Side-chain swaps in a nanobody against a Pseudomonas tail fiber assembly protein

The target was a tail fiber assembly protein from Pseudomonas: GLPTPVNWTADVCPDGYFAARYAGSRTSSGEWVKGAWVDDQALTEQEEADLVRKQLVSEAVLKVAKLLEDAALRIAPLQDAVDIDEATEEEIASLKSWKKYRVALNRIPEQLGYPQTIDWPSVPA

The starting nanobody, numbered sequentially along its chain: EVQLVESGGGLVQAGGSLRLSCAASGSISDAFSMGWYRQAPGKQRVVVASIFWDGSILYSNSVKGRFTISRDNAKNTVYLQMNSLKPEDTAVYYCWLNLLYGPNYWGQGTQVTVSS

The predicted pose of the binder on its target:
Amino acid sequence: GLPTPVNWTADVCPDGYFAARYAGSRTSSGEWVKGAWVDDQALTEQEEADLVRKQLVSEAVLKVAKLLEDAALRIAPLQDAVDIDEATEEEIASLKSWKKYRVALNRIPEQLGYPQTIDWPSVPA
Amino acid sequence: EVQLVESGGGLVQAGGSLRLSCAASGSISDAFSMGWYRQAPGKQRVVVASIFWDGSILYSNSVKGRFTISRDNAKNTVYLQMNSLKPEDTAVYYCWLNLLYGPNYWGQGTQVTVSS
């Protein structure tokens, strides 16, 4: 199964503080730099936008991971049939379609609208 | 293709409860995730609670312990039970559906207003 969304639960907010925030940051490699809770300061407009983006990215990463897992399960028997020279013409075409789908999934972060607007590739028949 | 219709919003005093419902026009059985977002005036839309395809549930820290998300696949409906409501919970609550093999859908929103 998919893991829980990492960044959603890592931003722990003390009970009773809607406006509290975790005053930390990420390096260019994505690692958190430890911060401190700031319980009496409202988020800036930019900090709210950053949080929303992180939420959207986390959702997209999880969905892509699930779809890649599903694609691998569909590809494996088709590839086996090809490898033993027993694939039908339909199985060969299906394998190509699933591999194209998997390539498109891996390129989702490169889409112009990512992560706010994602053009999800159509699942092969 | 799928329409989502929220209901159950309204005006309630702090400490009160509301139950939101979101009826989908199609099956929710193939959802990757579904749940509730909210948008307070002047703020961006943020997650409140989600149910994922594997049954796992995520709550934002601000609602954990007070809100409960659930679903009824036979009725194609997702629910949000909101207890111990606070003025800070005042927002438009949006149902959302993220199909595993398909796009995301949003409802039109239902207003929840919590007076002190």
């Amino acid at each position: 199964g998919l893991p829980t969304p990492v960044n959603w639960t890592a931003d722990v907010c003390p009970d009773g503080y809607f406006a509290a925030r975790y005053a930390g940051s990420r390096t260019s490699s994505g690692e958190w730099v430890k911060g401190a809770w700031v319980d009496d300061q409202a988020l800036t407009e930019q900090e709210e936008a950053d949080l929303v983006r992180k939420q959207l990215v986390s959702e997209a990463v999880l969905k892509v991971a699930k779809l890649l897992e599903d694609a691998a399960l569909r590809i494996a028997p088709l590839q086996d049939a090809v490898d033993i020279d027993e694939a039908t013409e339909e199985e060969i075409a299906s394998l190509k379609s699933w591999k194209k789908y998997r390539v498109a999934l891996n390129r989702i972060p490169e889409q112009l609208g990512y992560p706010q607007t994602i053009d999800w590739p159509s699942v092969p028949a | 293709e799928v329409q989502l219709v929220e209901s159950g919003g309204g005006l309630v005093q702090a400490g009160g409860s509301l139950r939101l419902s979101c009826a989908a026009s199609g099956s929710i059985s193939d959802a990757f995730s579904m749940g509730w977002y909210r948008q307070a005036p002047g703020k961006q839309r943020v997650v409140v609670a989600s149910i994922f395809w594997d049954g796992s549930i995520l709550y934002s820290n601000s609602v954990k312990g007070r809100f409960t998300i659930s679903r009824d696949n036979a009725k194609n409906t997702v629910y949000l039970q909101m207890n111990s409501l606070k003025p800070e919970d005042t927002a438009v609550y949006y149902c959302w559906l993220n199909l595993l093999y398909g796009p995301n859908y949003w409802g039109q929103g239902t207003q929840v207003t919590v007076s002190s």

All structures and binding outcomes here were computed rather than measured.

Step 1 was N104S in the binder's CDR3, where the asparagine only grazed target K63. The swap was favored by the calculation and became the parent, the best design so far and the base for further swaps. The pose shifted and S104 made no stable contact, so the contacts did not explain the gain.

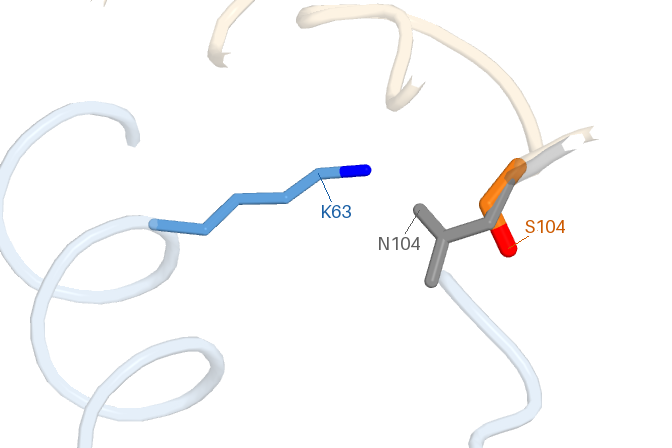
N104S near target K63, with the old side chain gray, the new one orange and the target residue blue. Only one of the repeated predictions is pictured each time, with dashes for its possible hydrogen bonds; the text counts only contacts that most of the models share.

Step 2 was S33D+L100Y. In CDR1, S33 had hydrogen-bonded to target E59, while L100 in CDR3 lay against target K66 and L67. The pair was predicted to bind far worse, and no reliable pose emerged. Aspartate probably repelled E59, though the bulkier tyrosine may have contributed.

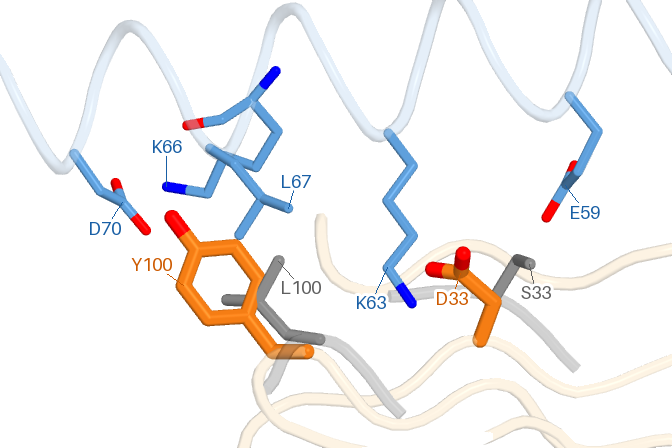
S33D+L100Y laid onto the parent's pose, with target E59, K66 and L67.

Step 3, F52W, enlarged a CDR2 ring that rested on target L62. The calculation disfavored it. Tryptophan still reached L62, but the binder shifted, its S33 and N98 losing their hydrogen bonds to target E59 while its Y37 gained one. The larger ring may have pushed that polar cluster out of register.

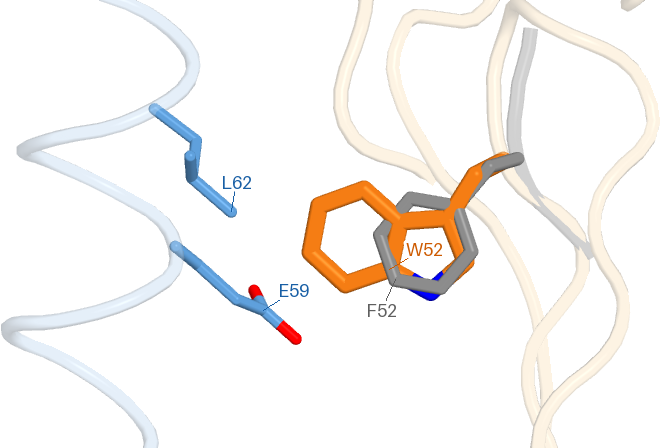
F52W with target E59 and L62, the parent laid onto the new pose.

Step 4, F32Y, added a hydroxyl to a CDR1 ring nestled among target E59, L62, K63 and K66. Predicted binding was worse. Y32 moved to target V57 and binder N61 met target Y17, while binder K43, Q44 and W96 came away from target E48, V52 and E59, respectively. The original niche probably could not accommodate the hydroxyl.

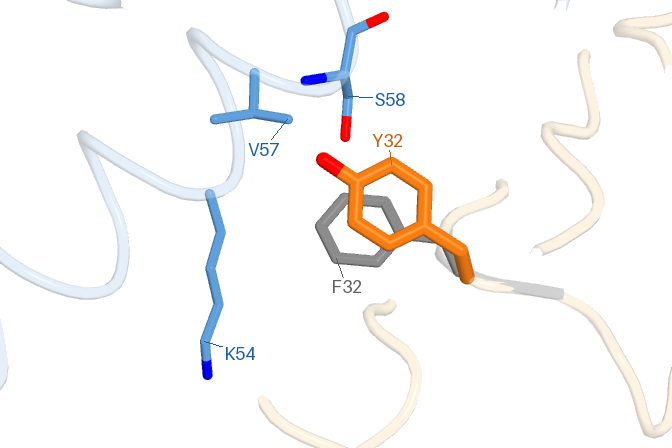
F32Y with target K54, V57 and S58, the parent laid onto the new pose.

Step 5, F32S+W96H, replaced that same phenylalanine and a CDR3 tryptophan lying against target E59. It was strongly disfavored, and the binder could not be placed with confidence. Shrinking both aromatics likely removed too much packing surface.

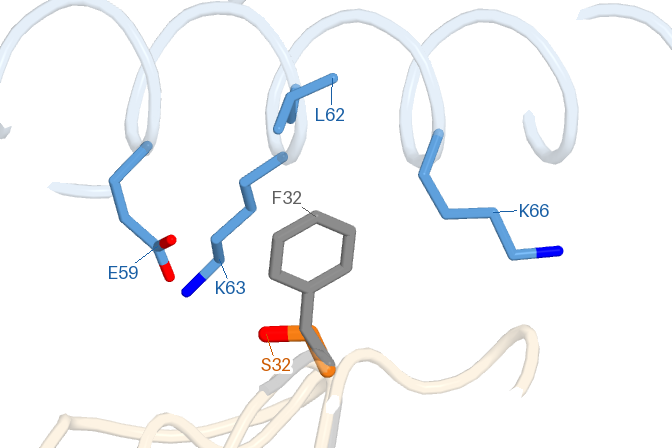
F32S on the parent's pose, with target E59, L62, K63 and K66.

Step 6, F52I, traded the ring on target L62 for a branched aliphatic chain. The variant was predicted to bind worse. In its altered pose I52 merely brushed target E59, binder N98 lost its bond to E59, and binder K43 and Q44 left target E48 and V52. Hydrophobicity alone was apparently no substitute for a flat ring.

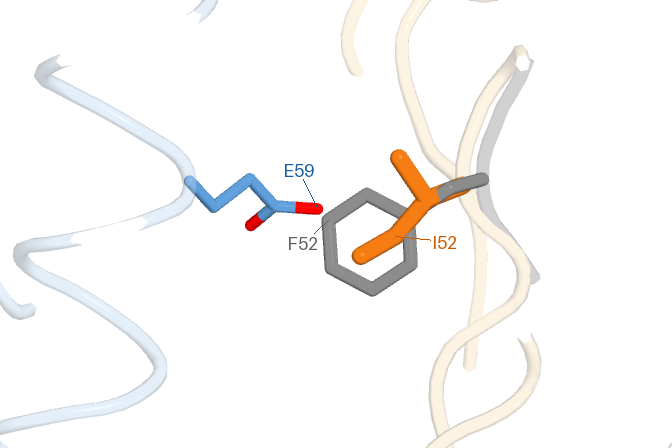
F52I with target E59.

Step 7 was S33K+G102W. S33 had bonded to target E59, and the backbone of G102 in CDR3 to target K63. The calculation strongly disfavored the pair and gave no trustworthy pose. Although lysine could in principle pair with E59, both swaps put large side chains where space was probably tight.

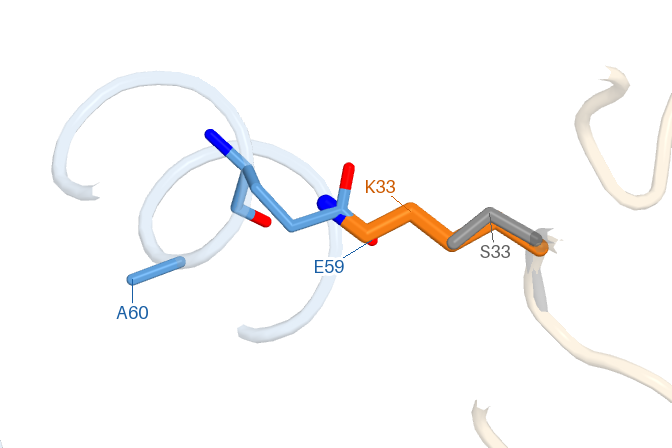
S33K on the parent's pose, with target E59 and A60.

Step 8, F52H+L100W, changed the ring on target L62 and the leucine on target K66 and L67. Predicted binding fell sharply, leaving the pose uncertain. Histidine may have been too polar for L62, or tryptophan too big for the leucine's place.

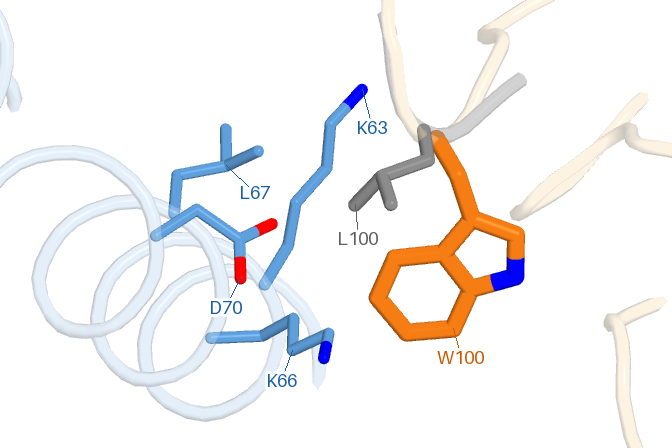
L100W with target K63, K66, L67 and D70.

Step 9 was F32K+N98W. F32 had packed along the target helix from E59 to K66, and N98 in CDR3 had hydrogen-bonded to both target E59 and K63. This was predicted to bind much worse, with no dependable pose. Lysine beside two target lysines was plausibly repulsive, and tryptophan lacks the amide that lets asparagine both donate and accept hydrogen bonds.

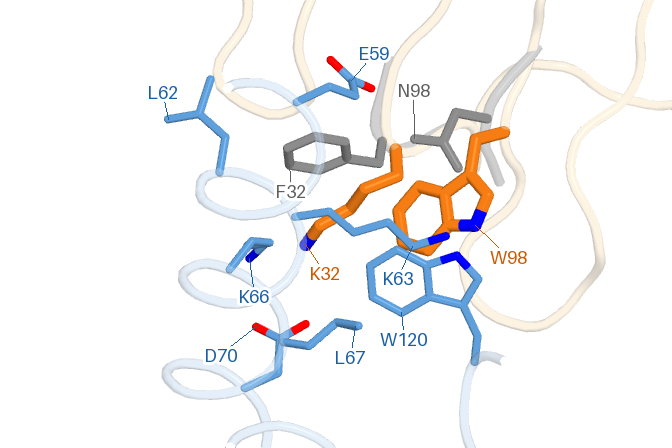
F32K+N98W on the parent's pose, with target E59, L62, K63 and K66.

Step 10, F32Y+N98H, altered the same helix-packing ring and the same bridge between target E59 and K63. It was heavily disfavored, and no convincing complex formed in the model. Since F32Y alone had cost less, histidine probably added damage by fitting the bridge poorly.

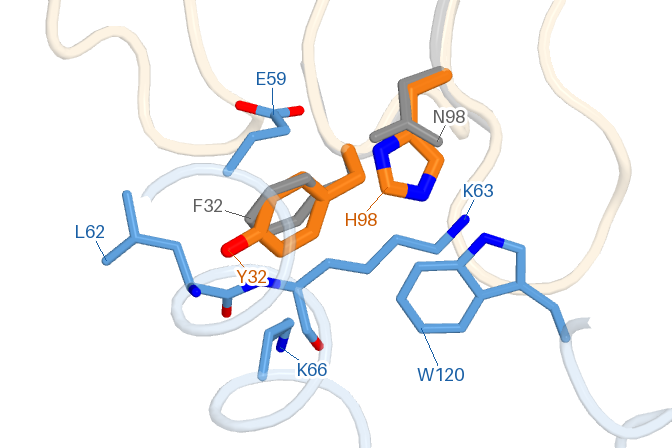
F32Y+N98H on the parent's pose, with target E59, L62, K63 and K66.

Step 11 was S33K+Y101D. Binder S33 had bonded to target E59, while binder Y101 in CDR3 covered target L67 and V123 and hydrogen-bonded to target D70. The variant was predicted to bind far worse and had no reliable placement. Aspartate would give up the ring's packing and face another acid, though the lysine may also have been responsible.

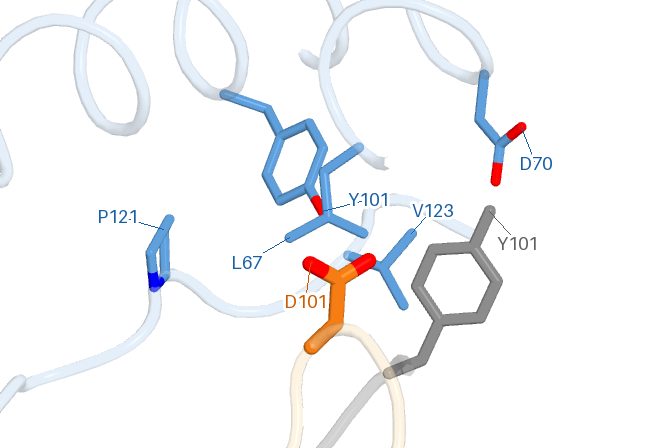
Binder Y101D on the parent's pose, with target L67, D70 and V123.

Step 12, W53F+N98D, changed a CDR2 tryptophan on target K66 and the asparagine bridging target E59 and K63. The calculation disfavored it. F53 still touched K66 and D98 formed a salt bridge with K63, but the pose moved, separating binder S33 and W96 from target E59 and binder K43 from target E48. A charge suited to K63 was probably unwelcome beside E59.

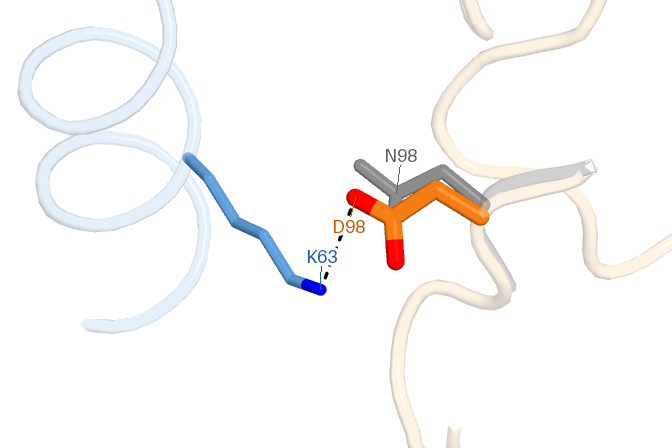
N98D with target K63, the parent laid onto the new pose.

Step 13 was F52Y+I57T, both in CDR2. F52 had rested on target L62, and I57 had no lasting contact. The pair was predicted to bind better and became the parent. In a shifted pose, Y52 kept L62 and added a hydrogen bond to target E59, while T57 stayed off the target. The new bond was a plausible cause, but neither swap was tried alone.

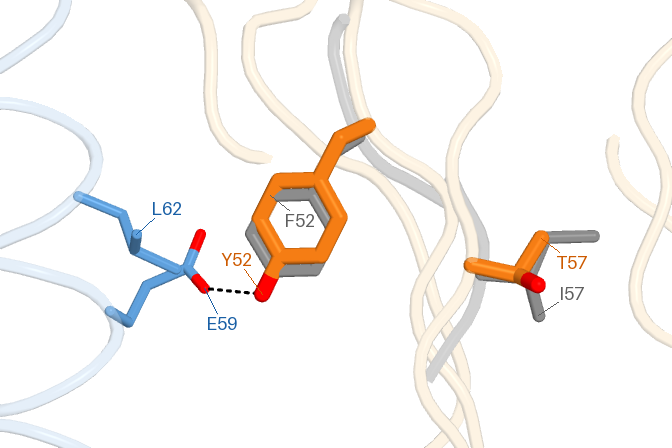
F52Y+I57T with target E59 and L62.

Step 14 was M34V+L99G. M34 in CDR1 had no regular target partner, and L99 in CDR3 bonded to target K63 through its backbone. The calculation favored this variant, and both swaps were carried forward. V34 made no stable contact, G99 kept the backbone bond, and the pose adjusted, giving framework Q44 a backbone hydrogen bond with target E48. Smaller side chains may have let the loops settle better, though their separate effects were unknown.

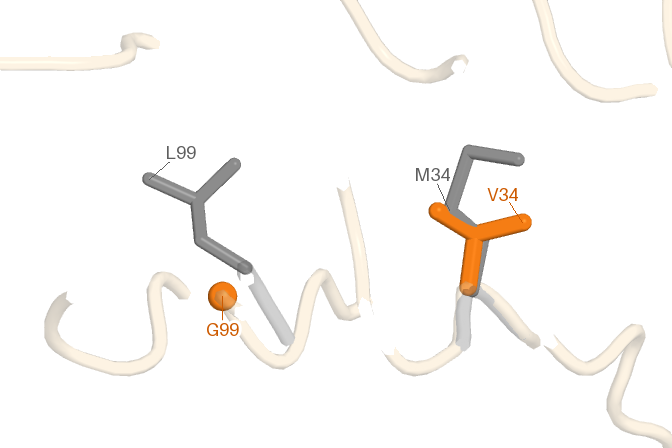
M34V+L99G, with the previous parent laid onto the new pose.

Step 15 was L58G+G102A. L58 in CDR2 had no persistent contact, whereas the G102 backbone bonded to target K63. The result was predicted to bind worse. The binder shifted, and neither new residue held on to the target. Even a methyl at 102 may have disturbed the backbone geometry that K63 needed, although glycine at 58 could also have loosened CDR2.

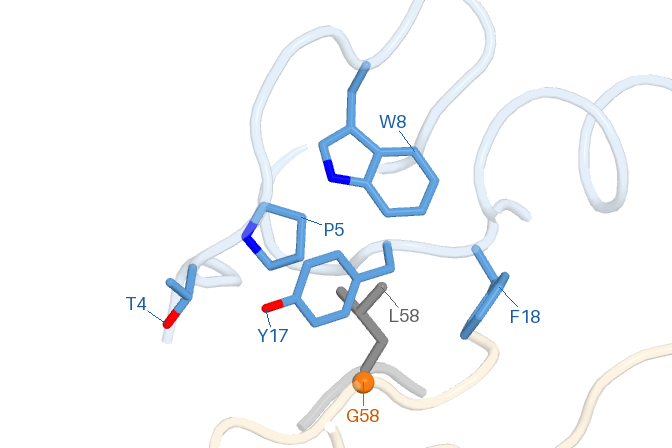
L58G with target T4, P5, W8, Y17 and F18.

Step 16, Y52R+N98D, replaced two hydrogen-bond partners of target E59, which also touched target L62 and K63, respectively. It was strongly disfavored. R52 kept L62 and formed a salt bridge with E59, and D98 formed one with K63. However, the pose changed, binder S33 lost its bond to E59, and binder Q44 lost both its bond and its packing with target E48. The salt bridges apparently could not repay the disruption of the neutral network.

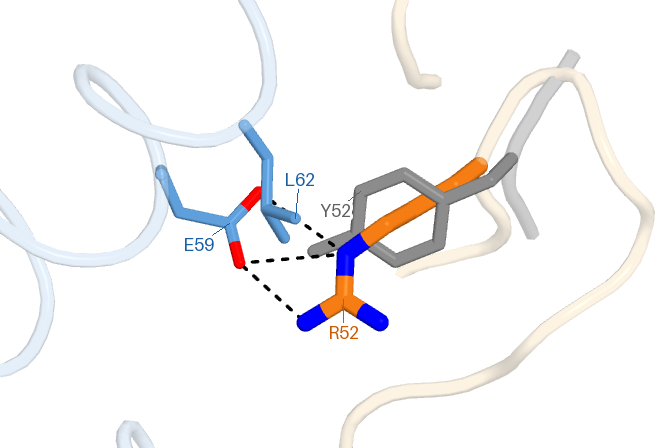
Y52R with target E59 and L62.

Step 17, S33R, put a long cation in place of the serine bonded to target E59. Predicted binding was far worse, with no credible pose. This single swap suggested that small size mattered more here than complementary charge, consistent with the aspartate and lysine variants.

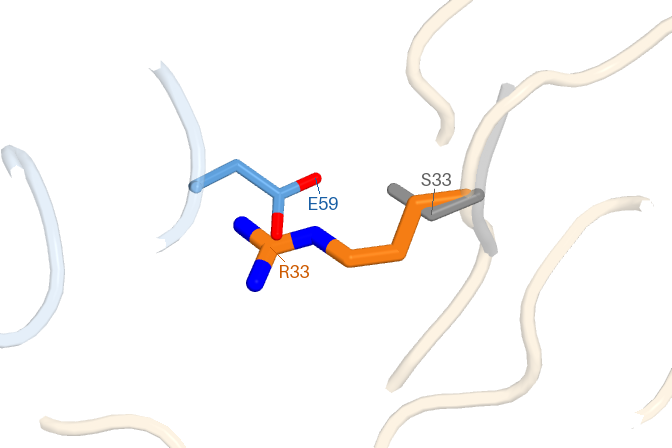
S33R on the parent's pose, with target E59.

Step 18, F32E, put an acid where the ring met target E59, L62, K63 and K66. The calculation strongly disfavored it and left the binder's position unresolved. Losing aromatic packing and approaching E59 likely outweighed any attraction to the lysines.

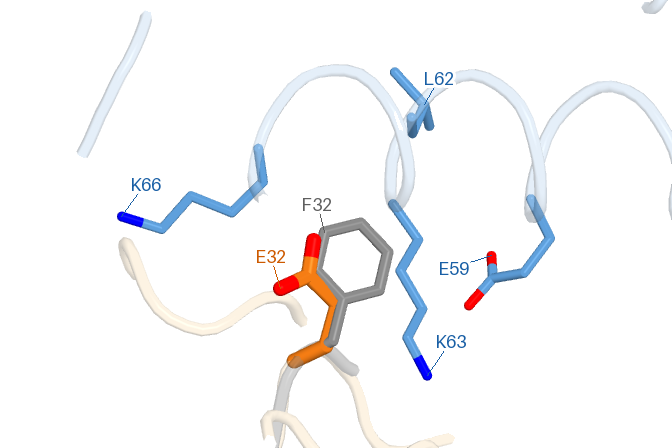
F32E on the parent's pose, with target E59, L62, K63 and K66.

The best design came from step 14, carried M34V+F52Y+I57T+L99G+N104S, and was predicted to bind far better than the start, with a confidently modelled interface: EVQLVESGGGLVQAGGSLRLSCAASGSISDAFSVGWYRQAPGKQRVVVASIYWDGSTLYSNSVKGRFTISRDNAKNTVYLQMNSLKPEDTAVYYCWLNGLYGPSYWGQGTQVTVSS

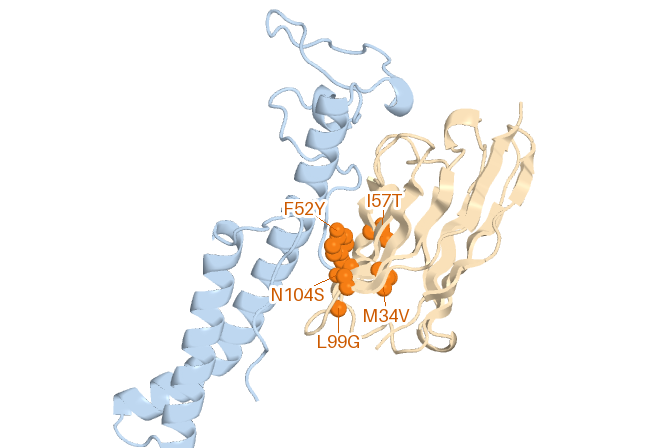
The whole final complex, target pale blue and binder pale orange, with side chains that differ from the start as orange spheres.

Overall, the predictions favored a binder that surrounded target E59 and K63 with neutral hydrogen-bond partners: a small serine at 33, asparagine at 98, tyrosine at 52 (also covering target L62), and glycine backbones at 99 and 102. Phenylalanine at 32 was preferred over every replacement, even tyrosine. Further packing came from binder W96 on target E59, W53 and L100 on target K66, and binder Y101 on target L67 and V123, with a bond to target D70, although these four were only changed in paired swaps. Framework K43, Q44 and V47 extended the interface to target E48, V52 and Q55.

The predictions argued against adding charges at binder 32, 33, 52 or 98, however complementary they looked, and against extra bulk at 33 or 102 or a larger ring at 52. They favored keeping the aromatic packing and adding hydrogen bonds that left the network around target E59 intact.